Student: The target is bacterial S-adenosylmethionine tRNA ribosyltransferase, with this sequence: MNDPRLKLKNAIRTLLDERGDGKTICPSEAARAAAGSDKRGDWEPLMPTVREAAVALAASGEIVITQQGEPVDGRTARGPIRLRRS

The starting nanobody is: QVQLVESGGGLVQAGDSLRLSCAASGLTSSIKNMGWFRQAPGREREFVASINVRFGFDYGTDSVKGRFAISRDNAKNTMYLQMNSLKPEDTAVYYCAAGRNPRDEGDYDYWGQGTQVTVSS

Computed backbone of the complex, before any changes:
Amino acid sequence: MNDPRLKLKNAIRTLLDERGDGKTICPSEAARAAAGSDKRGDWEPLMPTVREAAVALAASGEIVITQQGEPVDGRTARGPIRLRRS
Amino acid sequence: QVQLVESGGGLVQAGDSLRLSCAASGLTSSIKNMGWFRQAPGREREFVASINVRFGFDYGTDSVKGRFAISRDNAKNTMYLQMNSLKPEDTAVYYCAAGRNPRDEGDYDYWGQGTQVTVSS
Repeated sequence: MNDPRLKLKNAIRTLLDERGDGKTICPSEAARAAAGSDKRGDWEPLMPTVREAAVALAASGEIVITQQGEPVDGRTARGPIRLRRS
Repeated sequence: QVQLVESGGGLVQAGDSLRLSCAASGLTSSIKNMGWFRQAPGREREFVASINVRFGFDYGTDSVKGRFAISRDNAKNTMYLQMNSLKPEDTAVYYCAAGRNPRDEGDYDYWGQGTQVTVSS
């Protein structure tokens, strides 16, 4: 299966599990991990798809998308967001 | 010690399929990607495809998109390149590589010896 959204959902899940309950990650951490790269040209193009993956995980109740610790709608929020387990 | 051993090359006709394998051992945590490169006679070696060892995200060059698929069996530490609809211009030595970043040849620190793929018209 070559579905980049599924792969990015799995990356988000894994990174949150490793980070621990109540902790957050930012979307760029998932993009860098999925790309296997810290080079901006490799990971930055994944950022829209990471956001789509995060929105899907939030819609299923698996994660919460936050700004300054408060739940937000990941489709409409502006500015930096954080991801955590529900 | 990182070791990469390719297999599966051969002589096939245009339109045929072929699957290359790369058995890996000794991969370290600094290795984030495995990839395939190829070198046709008289040409520089070029990137074909790569796969992230941890999450399976892949990249592929435009000329093989839709025809080649890269995959990895984590349990066997083996990477595969499924090559479909082969064309004479796919004729090359195919190299397995492992490295830090997914697309740049210079970031691949470990290389196999290569396997010949020849596609006759």

Tutor: Every structure and outcome here is a computed prediction, not a laboratory measurement.

Student: Numbering sequentially along each chain, would you expect tryptophan in place of the binder's Arg103 to destabilise the complex?

Tutor: Yes, it is likely much less stable. In CDR3, Arg103 forms a salt bridge with the target's Asp42 and a hydrogen bond to its Gly41 backbone. Tryptophan yields no reliable pose, perhaps because a bulky neutral ring cannot replace that charge pairing. We keep the starting design.

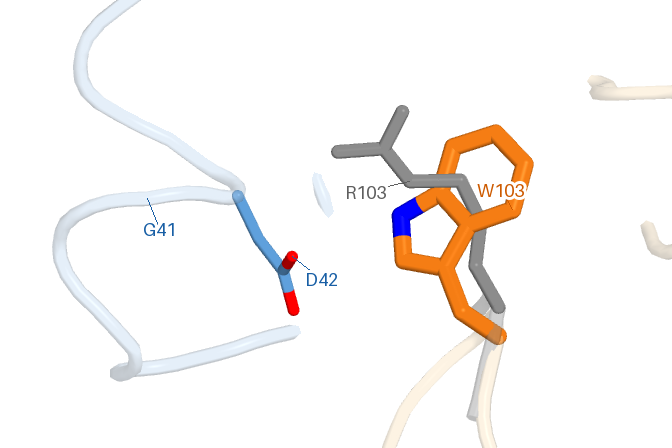
Tryptophan (orange) in place of Arg103 (gray), with target Gly41 and Asp42 (blue). Throughout, dashed lines are the polar contacts of just the one model drawn; some don't hold up in repeat predictions, and the text doesn't count them.

Student: Gain, loss or no change from valine in place of Phe55?

Tutor: A large predicted loss. This CDR2 ring lies against the target's helical residues Ala11, Thr14, Ala33 and Ala34. With valine, the binder's placement becomes uncertain. Valine is hydrophobic too, but probably too short to cover that patch.

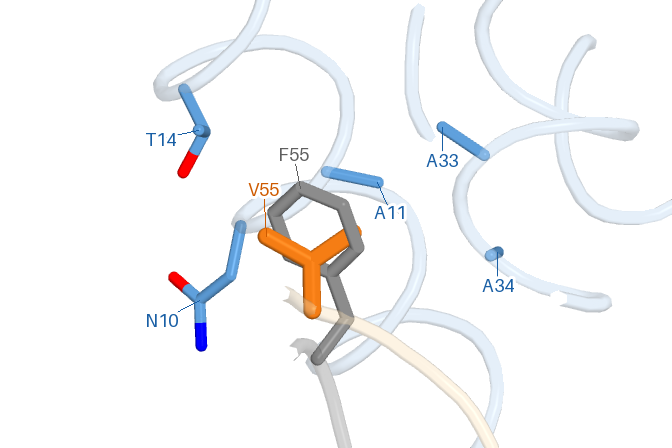
Valine in place of Phe55, with target Ala11, Thr14, Ala33 and Ala34.

Student: Would asparagine in place of Gly56 help or hurt the interaction?

Tutor: It is predicted to help, and this becomes the working design. Both residues hydrogen-bond to target Lys7 through the CDR2 backbone, so the contacts don't explain the gain.

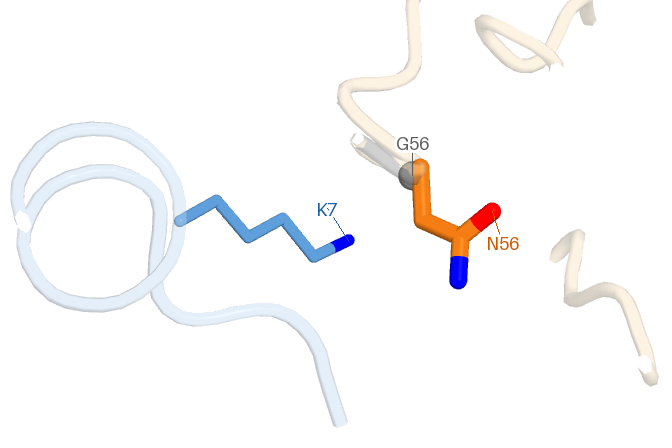
Asparagine in place of Gly56, with target Lys7.

Student: Would serine in place of Arg54 destabilise the complex?

Tutor: Yes, it likely would. Arg54 reaches from CDR2 to form a salt bridge with Glu18 on a target helix. Serine, short and uncharged, makes no lasting contact, which plausibly accounts for the loss.

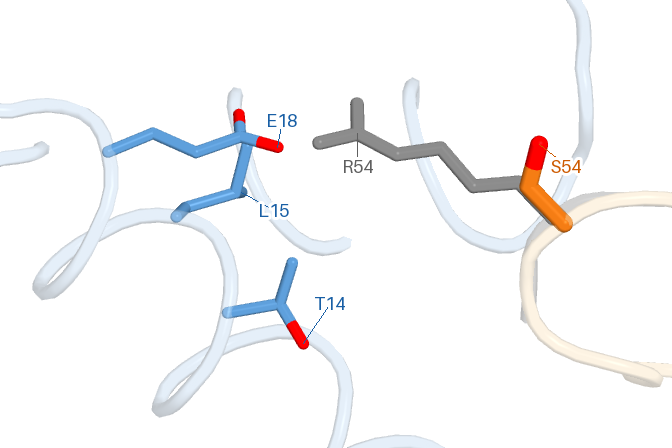
Serine in place of Arg54, with target Thr14, Leu15 and Glu18.

Student: Gain, loss or no change from glutamate in place of Asp58?

Tutor: A predicted gain, which we carry forward. This CDR2 position keeps its salt bridge with target Lys7, although its hydrogen bond to target Asn2 is absent in this model. The longer acid may meet the lysine more comfortably, but the contacts alone don't show why it wins.

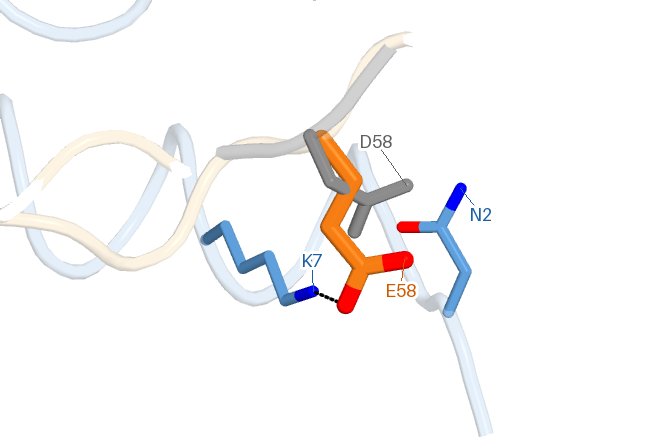
Glutamate in place of Asp58, with target Asn2 and Lys7.

Student: Would methionine in place of Phe57, together with leucine in place of Pro102, help or hurt?

Tutor: The pair is predicted to help, and both join the working design. Phe57 touches the target's Pro4, Ala34 and Leu46; flexible methionine keeps the first two and trades Leu46 for Leu8. In CDR3, Pro102 rests against target Ser37 and Asp42, while leucine touches only Asp42.

Elsewhere, binder Asn33 gains a hydrogen bond to the target's Ala35 backbone, binder Phe55 loses target Ala34, and binder Tyr59 loses target Ala35 and Asp42. Neither change can be credited alone.

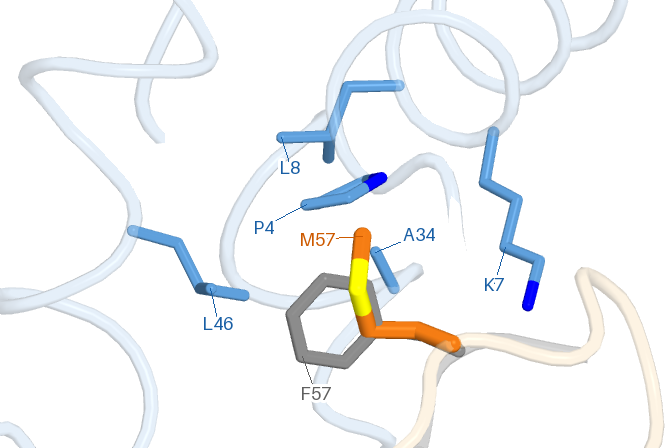
Methionine in place of Phe57, with target Pro4, Leu8, Ala34 and Leu46.

Student: Would you expect valine in place of Leu102, plus threonine in place of Asp104, to destabilise the complex?

Tutor: Yes, it is likely destabilised. Valine still touches target Asp42, but threonine reduces Asp104's salt bridge with target Lys39 to a hydrogen bond. Other contacts shift too: binder Tyr59 regains its bond to the target's Asp42 backbone, while binder Glu58 loses one to target Asn2 that is present again in the working design. The missing charge is a plausible cause, though this pair doesn't isolate it.

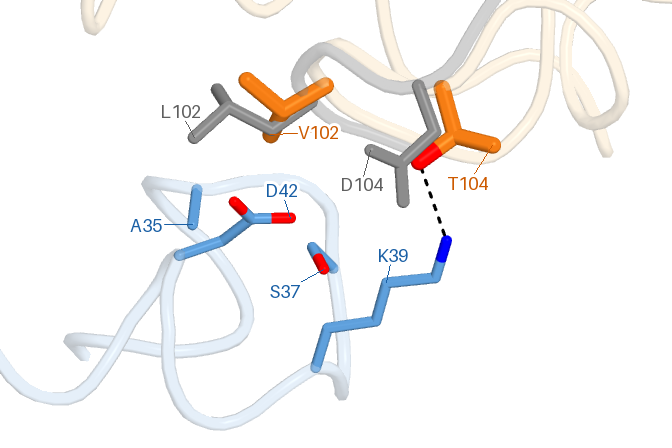
Valine in place of Leu102 and threonine in place of Asp104, with target Lys39 and Asp42.

Student: Gain, loss or no change from asparagine in place of Phe55?

Tutor: A large computed loss. In the working design the ring covers target Ala11, Thr14 and Ala33, and with asparagine no convincing arrangement emerges. A small polar amide seems poorly suited to that mostly nonpolar surface.

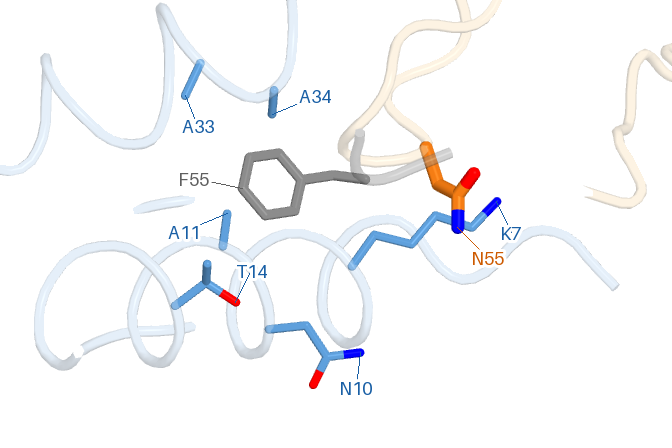
Asparagine in place of Phe55, overlaid on the earlier pose, with target Ala11, Thr14 and Ala33.

Student: Would arginine in place of Met57, with glutamate in place of Asp104, help or hurt?

Tutor: They are predicted to hurt badly. Met57 sits among target Pro4, Leu8 and Ala34, and Asp104 pairs with target Lys39, but the variant cannot be placed with confidence. Glutamate preserves the charge, whereas arginine brings one into a hydrophobic patch. That makes arginine the likelier culprit, though either could contribute.

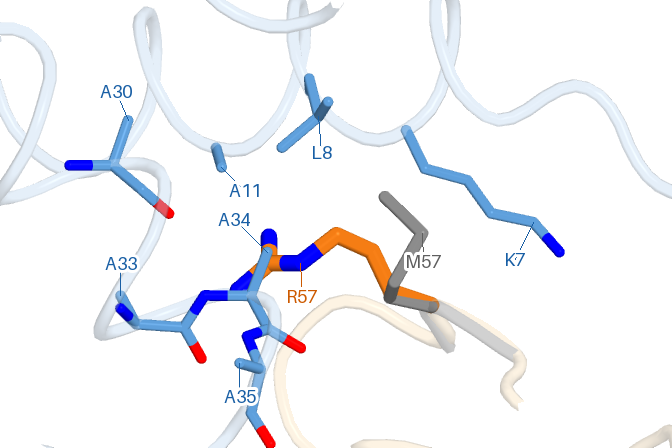
Arginine in place of Met57, overlaid on the earlier pose, with target Lys7, Leu8 and Ala34.

Student: Is phenylalanine in place of Glu58 likely to destabilise the complex?

Tutor: Yes, stability is expected to fall. Glutamate offers a salt bridge to target Lys7 and a hydrogen bond to target Asn2. The ring merely leans on Asn2, apparently a poor exchange for those polar bonds.

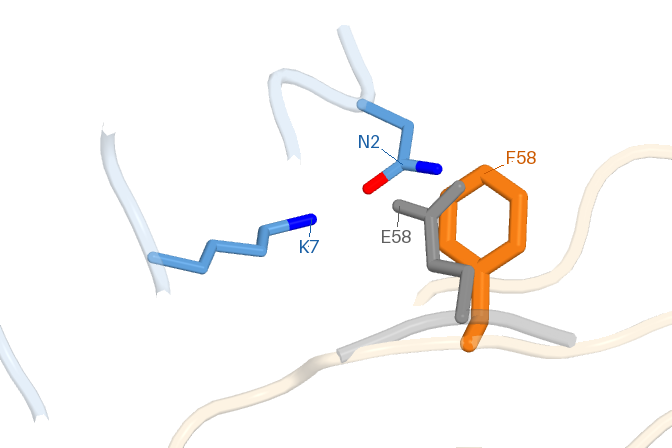
Phenylalanine in place of Glu58, with target Asn2 and Lys7.

Student: Gain, loss or no change from serine in place of Asp104?

Tutor: A predicted loss. The salt bridge to Lys39, on a target loop, dwindles to a glancing contact. This change comes alone, so it supports the idea that the binder needs negative charge here.

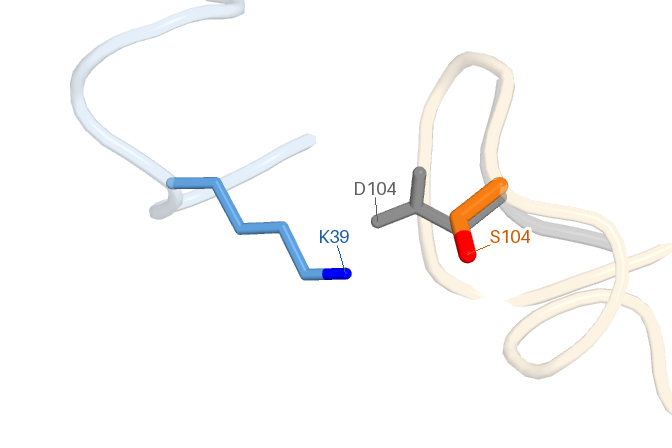
Serine in place of Asp104, with target Lys39.

Student: Would tyrosine in place of Glu58 help or hurt?

Tutor: It is expected to hurt greatly. The acid that engages target Lys7 and Asn2 is gone, and no dependable pose remains. Both aromatic replacements remove the charge, but the contacts don't explain why tyrosine fares worse than phenylalanine.

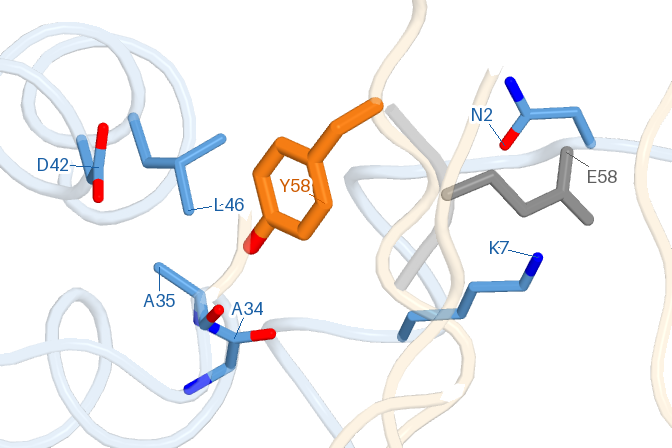
Tyrosine in place of Glu58, overlaid on the earlier pose, with target Asn2 and Lys7.

Student: Would you expect aspartate in place of Asn52 to destabilise the complex?

Tutor: Yes, and likely by a lot. In CDR2, Asn52 hydrogen-bonds to the target's Ala33 backbone and touches its Ala34. Aspartate keeps only the touch, and extra packing by binder Phe55, Met57 and Leu102 doesn't compensate. An amide can donate a hydrogen bond to a backbone carbonyl while a carboxylate cannot, which may be the decisive difference.

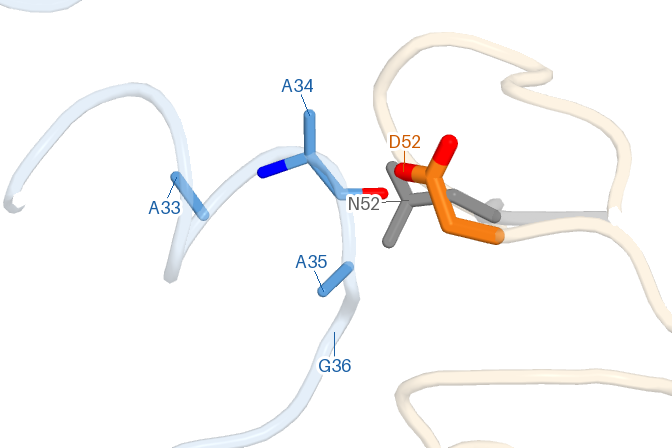
Aspartate in place of Asn52, with target Ala33 and Ala34.

Student: Gain, loss or no change from serine in place of Asn101?

Tutor: Essentially no predicted change, so the working design keeps asparagine. Asn101 touches and hydrogen-bonds to target Ser37, whereas serine rests against target Lys39. Nearby in CDR3, Leu102 gains a backbone hydrogen bond to target Asp42, but binder Asp104 comes close to that same negative charge. These effects may cancel.

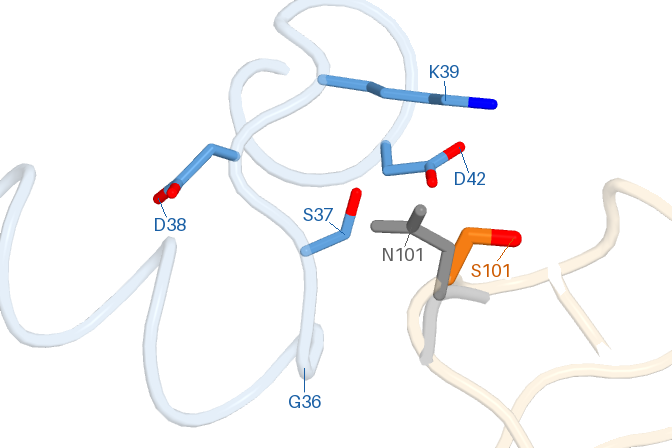
Serine in place of Asn101, with target Ser37, Lys39 and Asp42.

Student: Would histidine in place of the binder's Asn33 help or hurt?

Tutor: It hurts severely in the prediction. Histidine keeps this CDR1 position's hydrogen bonds to the target backbone at Ala35 and Gly36. However, although binder Phe55 gains target Ala34, binder Asn52 loses target Ala33 and Ala34, and binder Asn101 loses its bond to target Ser37. The larger ring may push its neighbours out of position.

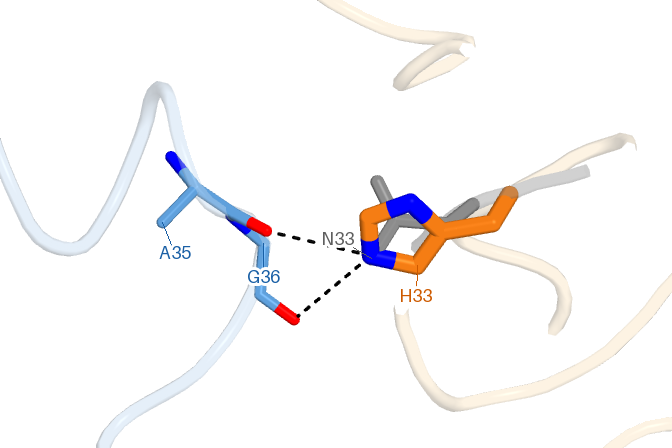
Histidine in place of Asn33, with target Ala35 and Gly36.

Student: Would histidine in place of Phe55, with tryptophan in place of Arg103, destabilise the complex?

Tutor: Yes, it is likely far less stable. The pair removes both the phenyl ring on target Ala11, Thr14 and Ala33 and the charge facing target Asp42, leaving no trustworthy pose. Tryptophan alone is already very damaging in the starting design, so histidine's share is unknown.

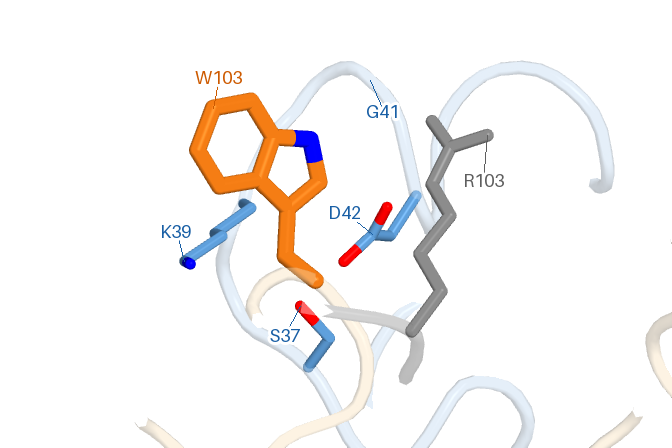
Tryptophan in place of Arg103, overlaid on the earlier pose, with target Gly41 and Asp42.

Student: Which design comes out best overall?

Tutor: The one with asparagine in place of Gly56, methionine in place of Phe57, glutamate in place of Asp58 and leucine in place of Pro102. It is predicted to be far better than the start, with a confidently modelled interface. Its sequence is: QVQLVESGGGLVQAGDSLRLSCAASGLTSSIKNMGWFRQAPGREREFVASINVRFNMEYGTDSVKGRFAISRDNAKNTMYLQMNSLKPEDTAVYYCAAGRNLRDEGDYDYWGQGTQVTVSS

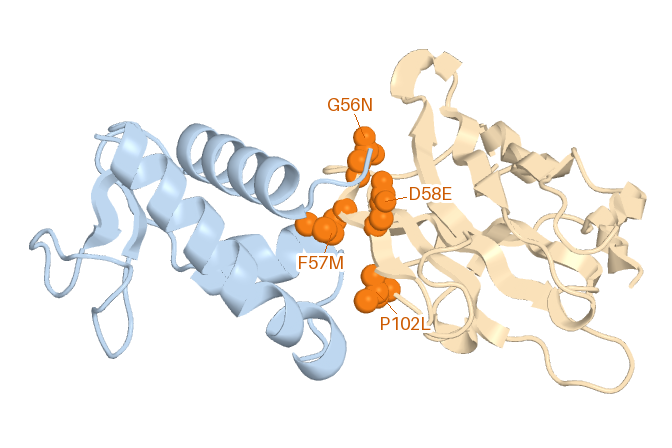
The final complex, with the target pale blue, the binder pale orange and the side chains that differ from the start as orange spheres.

Student: So what does this target want from a binder?

Tutor: The predictions favor hydrophobic packing supported by matched charges. In CDR2, they favor Phe55 against target Ala11, Thr14 and Ala33, and a nonpolar residue such as Met57 against target Pro4, Leu8 and Ala34. The binder's Arg54 and Arg103 meet target Glu18 and Asp42, its Glu58 meets target Lys7, and its Asp104 and Asp107 meet target Lys39.

They also favor small neutral amides at binder positions 33 and 52, bonding to the target backbone from Ala33 to Gly36. Binder Asn56 helps for unclear reasons, Leu102 is supported only alongside Met57, and position 101 tolerates serine. They argue against shrinking Phe55, removing the salt-bridging charges, or putting an acid at 52, histidine at 33 or, less certainly, arginine at 57.